Tuning a minibinder against a DUF4154 domain-containing protein

The starting design was a 63-residue minibinder with three helices, modelled against a DUF4154 domain-containing protein from Pseudomonadota.

Target sequence: MVSVFSTDDALLLRRAIELVKWVILCCCVSQSSQADELNLEYKVKAAYLYNFTKFITWPEKTSPTFNICILGHDPFGSLLSPLEGKTVQDKPIRLFKFDTPKQAKDCDIAYFDNPEQRADLALPGVLLVGSLKKSLTVSSEPFFAESGGMIGFALDDGKVKLHLNLKALKQSGFNVSAKLIEVATLVEGTEHE

Starting binder: QLFDFDFSDDDDDDFDLFQYLINAYYYFKERGMSDEDLFKYLQSKLPGYDDDLIYMFFKILLQ

Modelled complex:
């Protein structure tokens, strides 16, 4: 008789099922870690956008509001919501989402996301900066500051770093605090049009 | 390590405080601290939400 004890088989099956449950749990934790890294990236970028309103001086005071505009794809979603109505230099912040640069005439900050994360055909944000000379131009587009934009977000080992084109900033009449310059990477950009 | 951050050396500039908050966020997130635990820790080290910069930093990160 070659019969195996069914009780022993049931225990081995239960132990195998429990091991599979632990493996599945570990995989879920790994996926959650990736989502947390993306969320952390844009939380830090949102904090920097607010920080710029405190440590950069705009050349003109023409609008009754301080307008923060997302042009095209909006990776922030609700992350910028705490800024709405917050006062900077006696102006309430207003948040705008525009699909085209023509809508963005009165932006104090104009943000462009990385074009690779857009589902539609999109022009690089650096090609649009010439029409946005009154705006602080900010982008996660690779080499944005180096290519003639004002402020680029770059990733270094998963951490958000700032690239500043001081020439572009100064030519548009922006003043940047010495402390912001100290923590940033200064780049020499090419001028576009 | 958590107690190695000393705000008294950087009290003169709100930007130094902002940069400290960014660096602390990265430091503790890399070590697996939850957002909730991190905010409790930083609140204990920053005995006021009254600072506009600190308050807005936490509102953005607590969403």
């Amino acid at each position: 008789m070659v019969s195996v004890f069914s009780t022993d088989d049931a225990l081995l099956l239960r132990r195998a099922i429990e091991l599979v449950k632990w493996v599945i749990l570990c995989c879920c934790v790994s996926q959650s870690s990736q989502a947390d890294e993306l969320n952390l990236e844009y939380k830090v970028k949102a904090a920097y956008l607010y920080n710029f309103t405190k440590f950069i001086t705009w050349p003109e005071k023409t609008s009754p509001t301080f307008n923060i505009c997302i042009l095209g794809h909006d990776p922030f979603g609700s992350l910028l919501s705490p800024l709405e109505g917050k006062t900077v230099q006696d102006k309430p912040i207003r948040l705008f989402k525009f699909d085209t640069p023509k809508q963005a005439k009165d932006c104090d900050i104009a943000y462009f996301d990385n074009p690779e994360q857009r589902a539609d055909l999109a022009l690089p944000g650096v090609l649009l900066v010439g029409s946005l000379k009154k705006s602080l131009t900010v982008s996660s587009e690779p080499f944005f500051a180096e290519s003639g934009g004002m402020i680029g977000f770059a990733l270094d080992d998963g951490k958000v770093k700032l690239h500043l084109n001081l020439k572009a900033l100064k030519q548009s009449g922006f003043n940047v605090s010495a402390k912001l310059i100290e923590v940033a990477t200064l780049v020499e950009g090419t001028e576009h049009e | 390590q958590l107690f190695d951050f000393d705000f008294s050396d950087d009290d003169d500039d709100d930007f130094d405080l902002f940069q400290y908050l960014i660096n602390a966020y990265y430091y503790f997130k890399e070590r697996g601290m939850s957002d909730e635990d991190l905010f409790k820790y930083l609140q204990s080290k920053l005995p006021g939400y009254d600072d506009d910069l600190i308050y807005m930093f936490f509102k953005i990160l607590l969403q």

Binder helix 1 lay across a largely hydrophobic surface running from target Leu40 past Tyr48 to Phe55 and Val183. Helix 3 covered target Tyr50, Pro82 and Leu83, and acidic binder residues paired with surrounding target lysines. Every structure and every change in binding was computed rather than measured. Each candidate was built from and compared with the template, the best design up to that point.

When Ile22→Ala was introduced, the predicted complex was weaker. Binder Ile22, in helix 1, had only grazed target Val44, Ala47 and Tyr48, yet the alanine candidate had no reliable pose. The larger side chain probably filled space between the partners or supported its own helix.

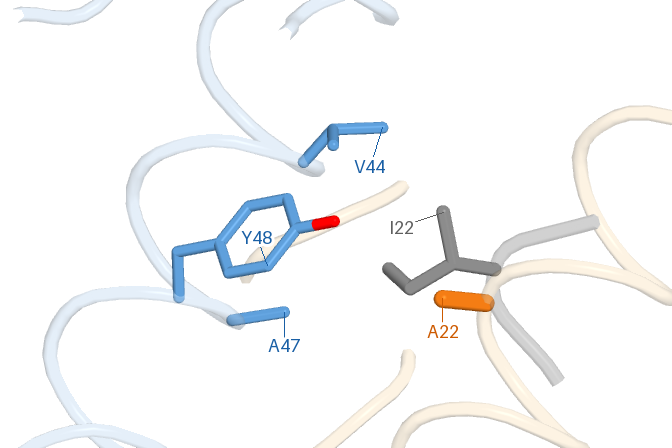
Ile22→Ala, laid onto the earlier pose near target Val44, Ala47 and Tyr48, with the old side chain gray, the new one orange and target residues blue. Throughout, dashed lines are the polar contacts of just the one model drawn; only those that persist from model to model count as bonds in the text.

Phe15→Met/Tyr25→Leu/Phe57→Tyr was predicted to benefit binding. In helix 1, Met15 kept the phenylalanine's contacts with target Phe55, Lys179, Leu180 and Val183, though not Asn51, while Leu25 kept target Leu40 and released Val44. In helix 3, Phe57 had made no lasting contact, but Tyr57 packed against target Tyr50 and hydrogen-bonded to Asn51. Its added hydroxyl offered a plausible explanation, although no mutation was isolated. All three entered the template.

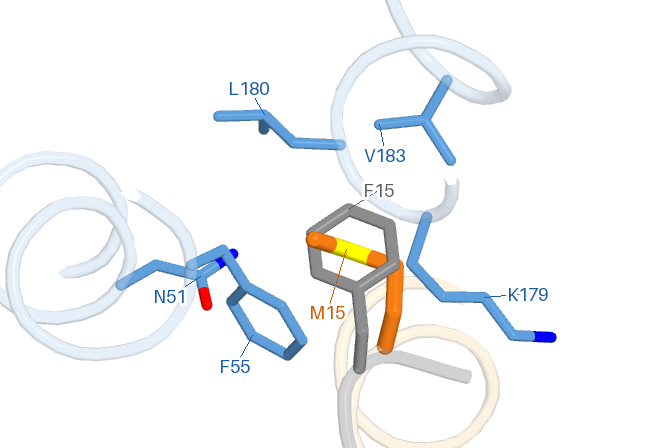
Phe15→Met with target Asn51, Phe55, Lys179, Leu180 and Val183.

The Tyr26→Gln/Asp52→Phe candidate was expected to bind far less tightly, and could not be placed with confidence. Binder Tyr26 had rested on target Leu40 and Lys159 and hydrogen-bonded to the backbone of Val160, a dual role that a shorter side chain with no ring might struggle to fill. Binder Asp52 had only brushed target Lys86. Either mutation could have contributed.

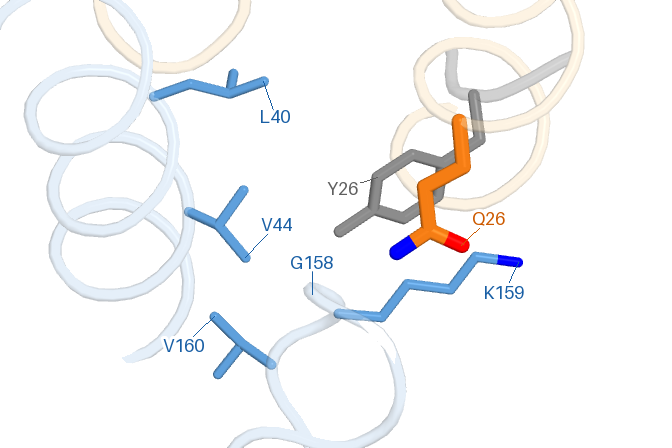
Tyr26→Gln with target Leu40, Val44, Lys159 and Val160.

With Lys29→Val/Lys59→Asp installed, the design was a superior binder in the model. Val29, in helix 1, settled against target Leu40, which the lysine had scarcely reached in the template. Asp59, in helix 3, preserved the contact with target Pro82, and binder Glu30 regained a salt bridge to target Lys159. Shedding positive charge may have suited this lysine-rich surface. The pair was carried forward.

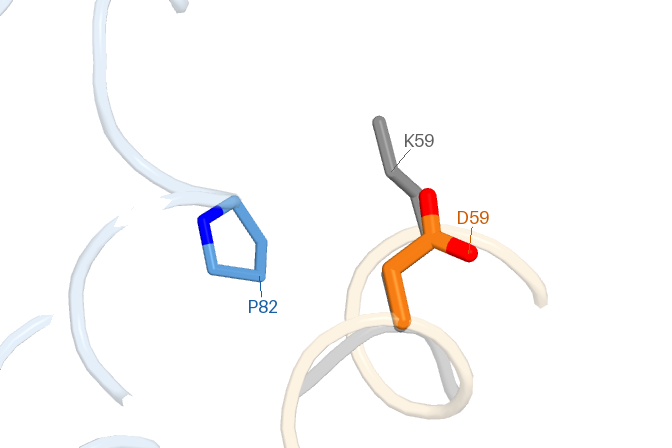
Lys59→Asp beside target Pro82.

Met15→Gln weakened the predicted complex. The binder's glutamine hydrogen-bonded to target Asn51 and still met Phe55, Lys179 and Leu180, but lost Val183. The new bond apparently did not repay the cost of placing a polar amide in a greasy patch.

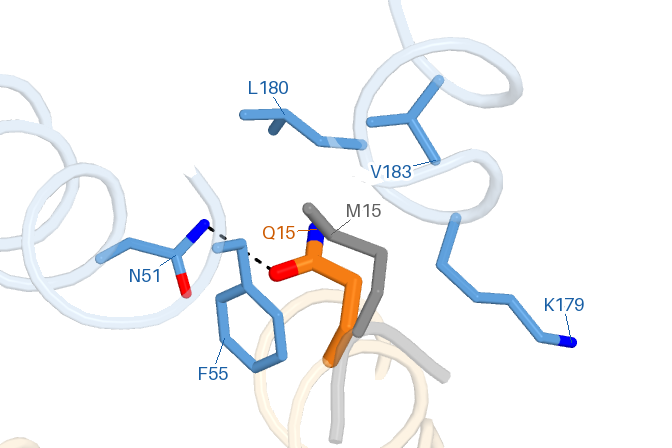
Met15→Gln with target Asn51, Phe55, Lys179, Leu180 and Val183.

Phe18→Met/Ile60→Val was predicted to be highly detrimental, leaving no dependable pose. Binder Phe18 had lain against target Ala47, Tyr48 and Asn51, and binder Ile60 against target Ala46, Ala47, Tyr50, Pro82 and Leu83. Losing a rigid ring and shortening a well-surrounded side chain probably loosened the centre of the interface, though their shares could not be separated.

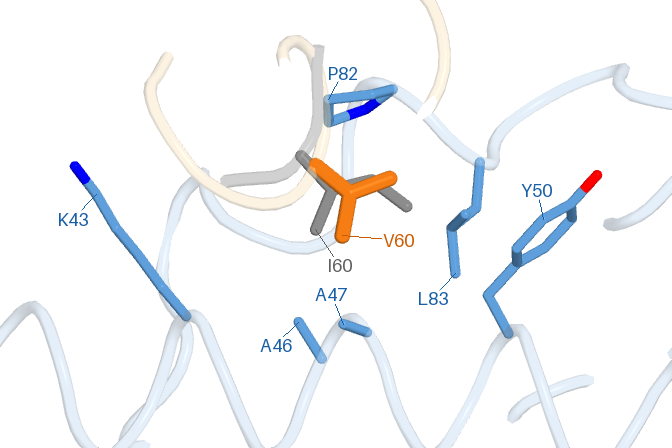
Ile60→Val with target Ala46, Ala47, Tyr50, Pro82 and Leu83.

The Met15→Leu/Leu61→Arg candidate bound much less tightly in the prediction, and its position on the target was uncertain. Binder Leu61, in helix 3, had packed against target Lys43 and Ala47, where arginine would bring like charges together. Branched leucine might also have fitted the patch around target Phe55 less well than flexible methionine.

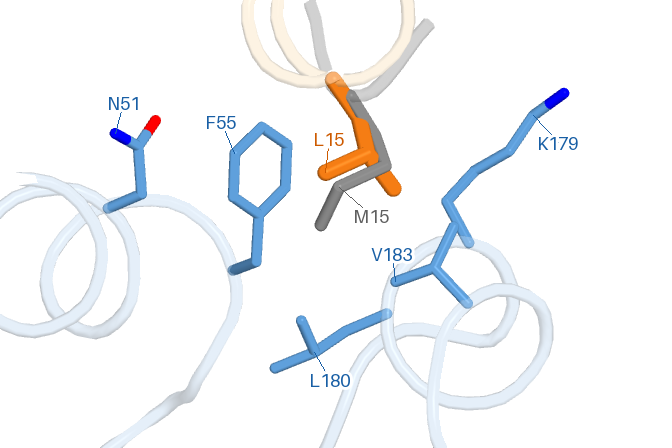
Met15→Leu with target Asn51, Phe55, Lys179, Leu180 and Val183.

Asp11→Pro/Asp35→Asn gave a better predicted binder. Neither aspartate had held a steady contact in the template. Pro11, in the loop before helix 1, made none either, and Asn35, in helix 2, only skimmed target Lys43. Proline may have stiffened the loop, but the contacts did not explain the gain. Both mutations were kept.

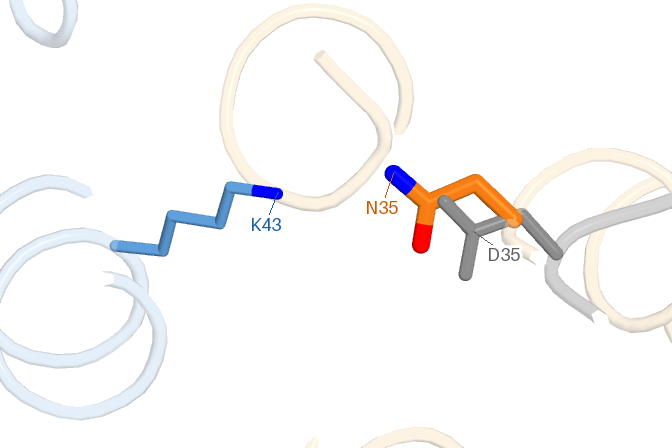
Asp35→Asn near target Lys43.

When Met15→Phe/Glu30→Gln/Leu61→Asp was introduced, the modelled complex was far weaker. Phe15 covered most of the methionine's patch, Gln30 traded a faint contact with target Lys159 for one with Leu40, and Asp61 lost the packing against target Lys43 and Ala47. The binder shifted, gaining contacts with target Lys86 but breaking the hydrogen bond from its Gln19 to target Tyr48. Both candidates with a charge at position 61 had now fared badly, suggesting a need for a nonpolar residue, although each carried other mutations.

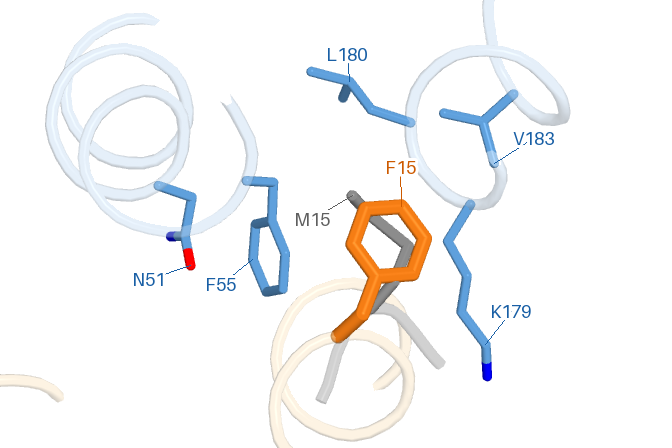
Met15→Phe with target Asn51, Phe55, Lys179, Leu180 and Val183.

Asp14→Met/Met15→Ile/Leu53→Phe was predicted to harm binding greatly. Met14 lost the aspartate's contact with target Phe55, and Ile15 retained only target Lys179. In helix 3, Phe53 leaned on target Lys54, whereas leucine had touched Tyr50. The start of helix 1 thus gave up most of its hydrophobic contact, a likely source of the loss.

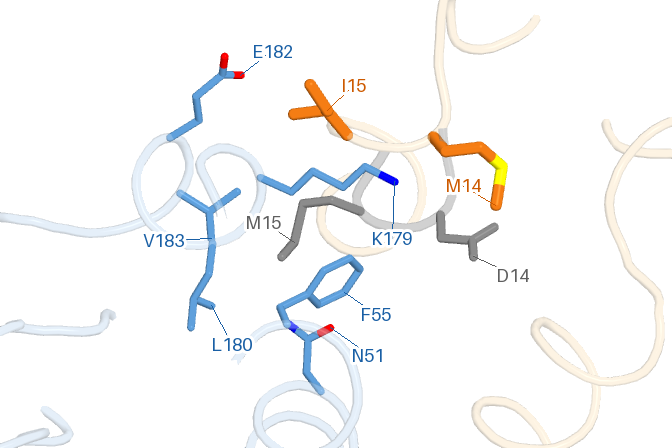
Met15→Ile and Asp14→Met with target Asn51, Phe55, Lys179, Leu180 and Val183.

The Asp50→Arg candidate was expected to bind more tightly. Neither residue at this binder loop position engaged the target steadily, and binder Leu53 even lost its contact with target Tyr50. The mutation alone produced the gain, but the contacts gave no reason for it. Arg50 joined the template.

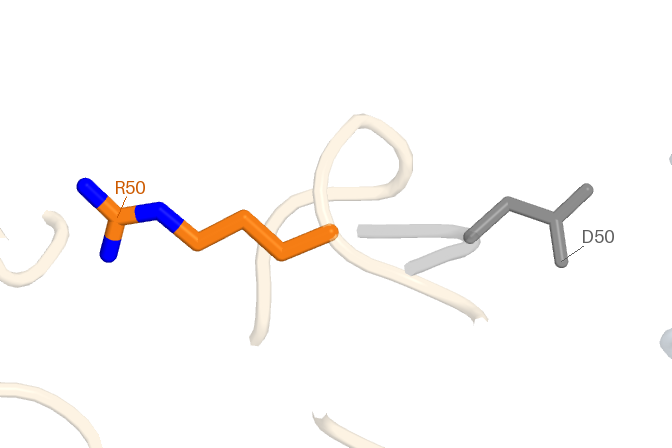
Asp50→Arg, with the old binder laid onto the new pose and no target residue close enough to draw.

With Asn23→Glu/Tyr27→Phe/Tyr55→Leu installed, the design was an inferior binder in the model. Glu23, in helix 1, formed a new salt bridge to target Lys159, while binder Glu30 lost its own. Binder positions 27 and 55 had no lasting target contact before or after, but helix 3 lost packing against target Lys54 and Leu83, hinting at an indirect effect.

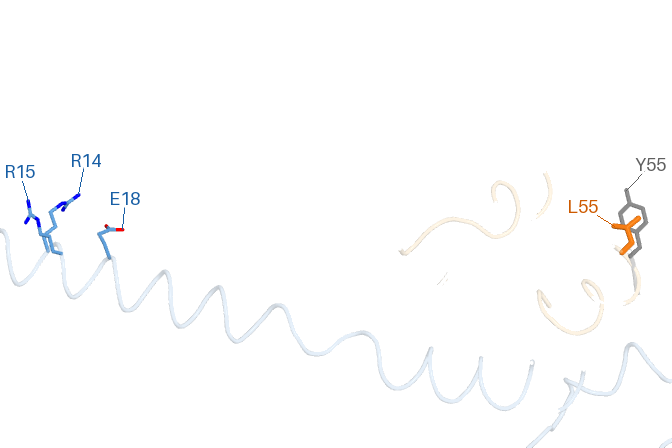
Tyr55→Leu near target Arg14, Arg15 and Glu18.

Leu17→Ile made the predicted complex weaker. Neither side chain, in binder helix 1, held on to the target. Helix 3 nevertheless lost contacts with target Lys54, Pro82 and Leu83, while binder Asp59 gained a salt bridge to target Lys86. Isoleucine branches close to the backbone and may have disturbed how the binder's helices fitted together.

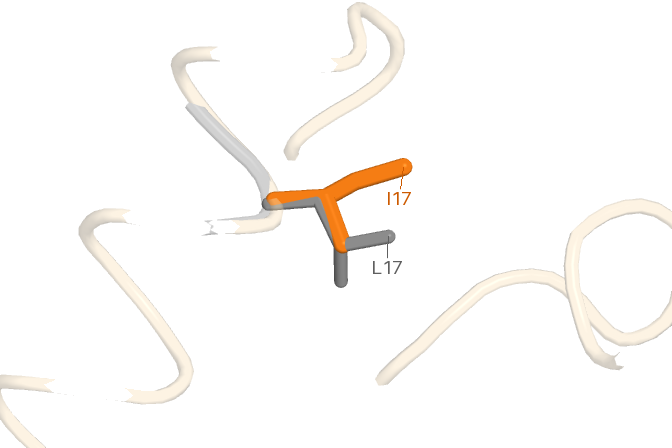
Leu17→Ile, with no target residue near enough to show.

Gln1→Glu was predicted to be neutral. The pose shifted, but the binder's N-terminal residue made no steady target contact in either form. The template was unchanged.

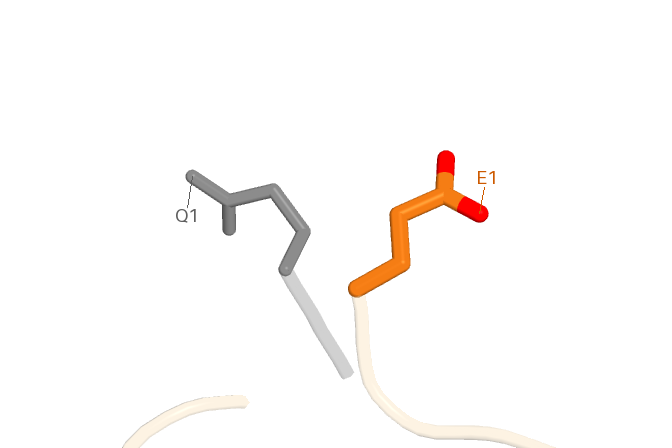
Gln1→Glu, with no target residue within drawing range.

The Asn23→Glu candidate was expected to bind about as tightly as the template, and was not adopted. Binder Glu23 again paired with target Lys159, where asparagine had made no contact, but exposed salt bridges often add little because both charges are already well hydrated. This suggested that the earlier loss in the candidate carrying Glu23 involved Tyr27→Phe, Tyr55→Leu or the combination.

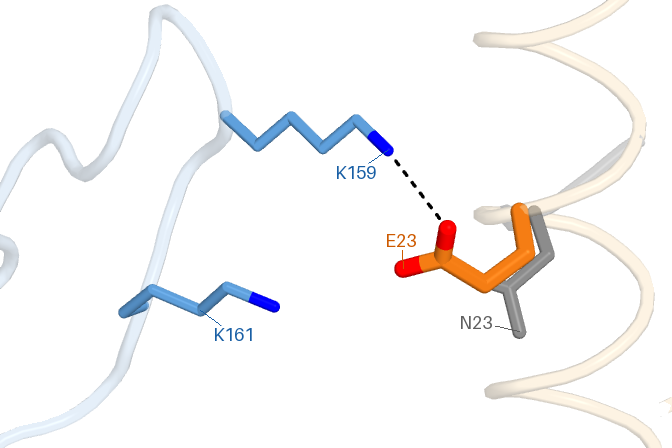
Asn23→Glu near target Lys159 and Lys161.

Asp14→Ile/Tyr26→Arg gave a much poorer predicted binder with no trustworthy pose. Binder Asp14 had only lightly touched target Lys54 and Phe55. Binder Tyr26 had packed against target Leu40, Val44 and Lys159 and bonded to the Val160 backbone, so arginine removed a ring and risked repelling the lysine. Losing the tyrosine was the likelier cause, although neither position was ever changed alone.

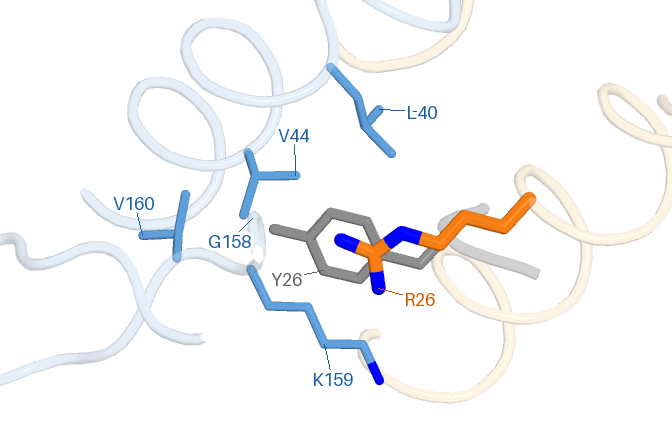
Tyr26→Arg with target Leu40, Val44, Lys159 and Val160.

The best design overall carried Asp11→Pro/Phe15→Met/Tyr25→Leu/Lys29→Val/Asp35→Asn/Asp50→Arg/Phe57→Tyr/Lys59→Asp. It was predicted to bind far better than the starting design, with a confidently modelled interface.

Final binder: QLFDFDFSDDPDDDMDLFQYLINALYYFVERGMSNEDLFKYLQSKLPGYRDDLIYMYFDILLQ

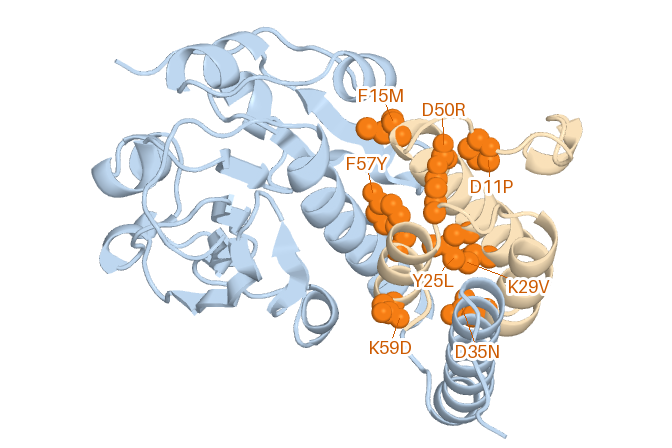
The final complex, with the target pale blue, the binder pale orange and side chains that differ from the start as orange spheres.

The predictions favored a hydrophobic interface carried by binder helices 1 and 3. Its centre comprised binder Phe18, Ile22, Ile60 and Leu61, bulky nonpolar residues covering target Val44, Ala47, Tyr48 and Tyr50. On the flanks, flexible Met15 suited target Phe55, Leu180 and Val183, aliphatic Leu25 and Val29 met target Leu40, and Met56 covered target Pro82 and Leu83. The favored design also combined packing with hydrogen bonds, from binder Tyr26 to the target Val160 backbone, Tyr57 to target Asn51, and Gln19 to target Tyr48.

The predictions disfavored shrinking Ile22, making position 15 polar, and swapping Leu17 for isoleucine. On the less direct evidence of combined mutations, they also argued against replacing Tyr26, trimming Phe18 and Ile60, branching at position 15, or placing a charge at position 61. An extra salt bridge to target Lys159 brought no predicted gain, whereas Arg50 helped without any steady target contact.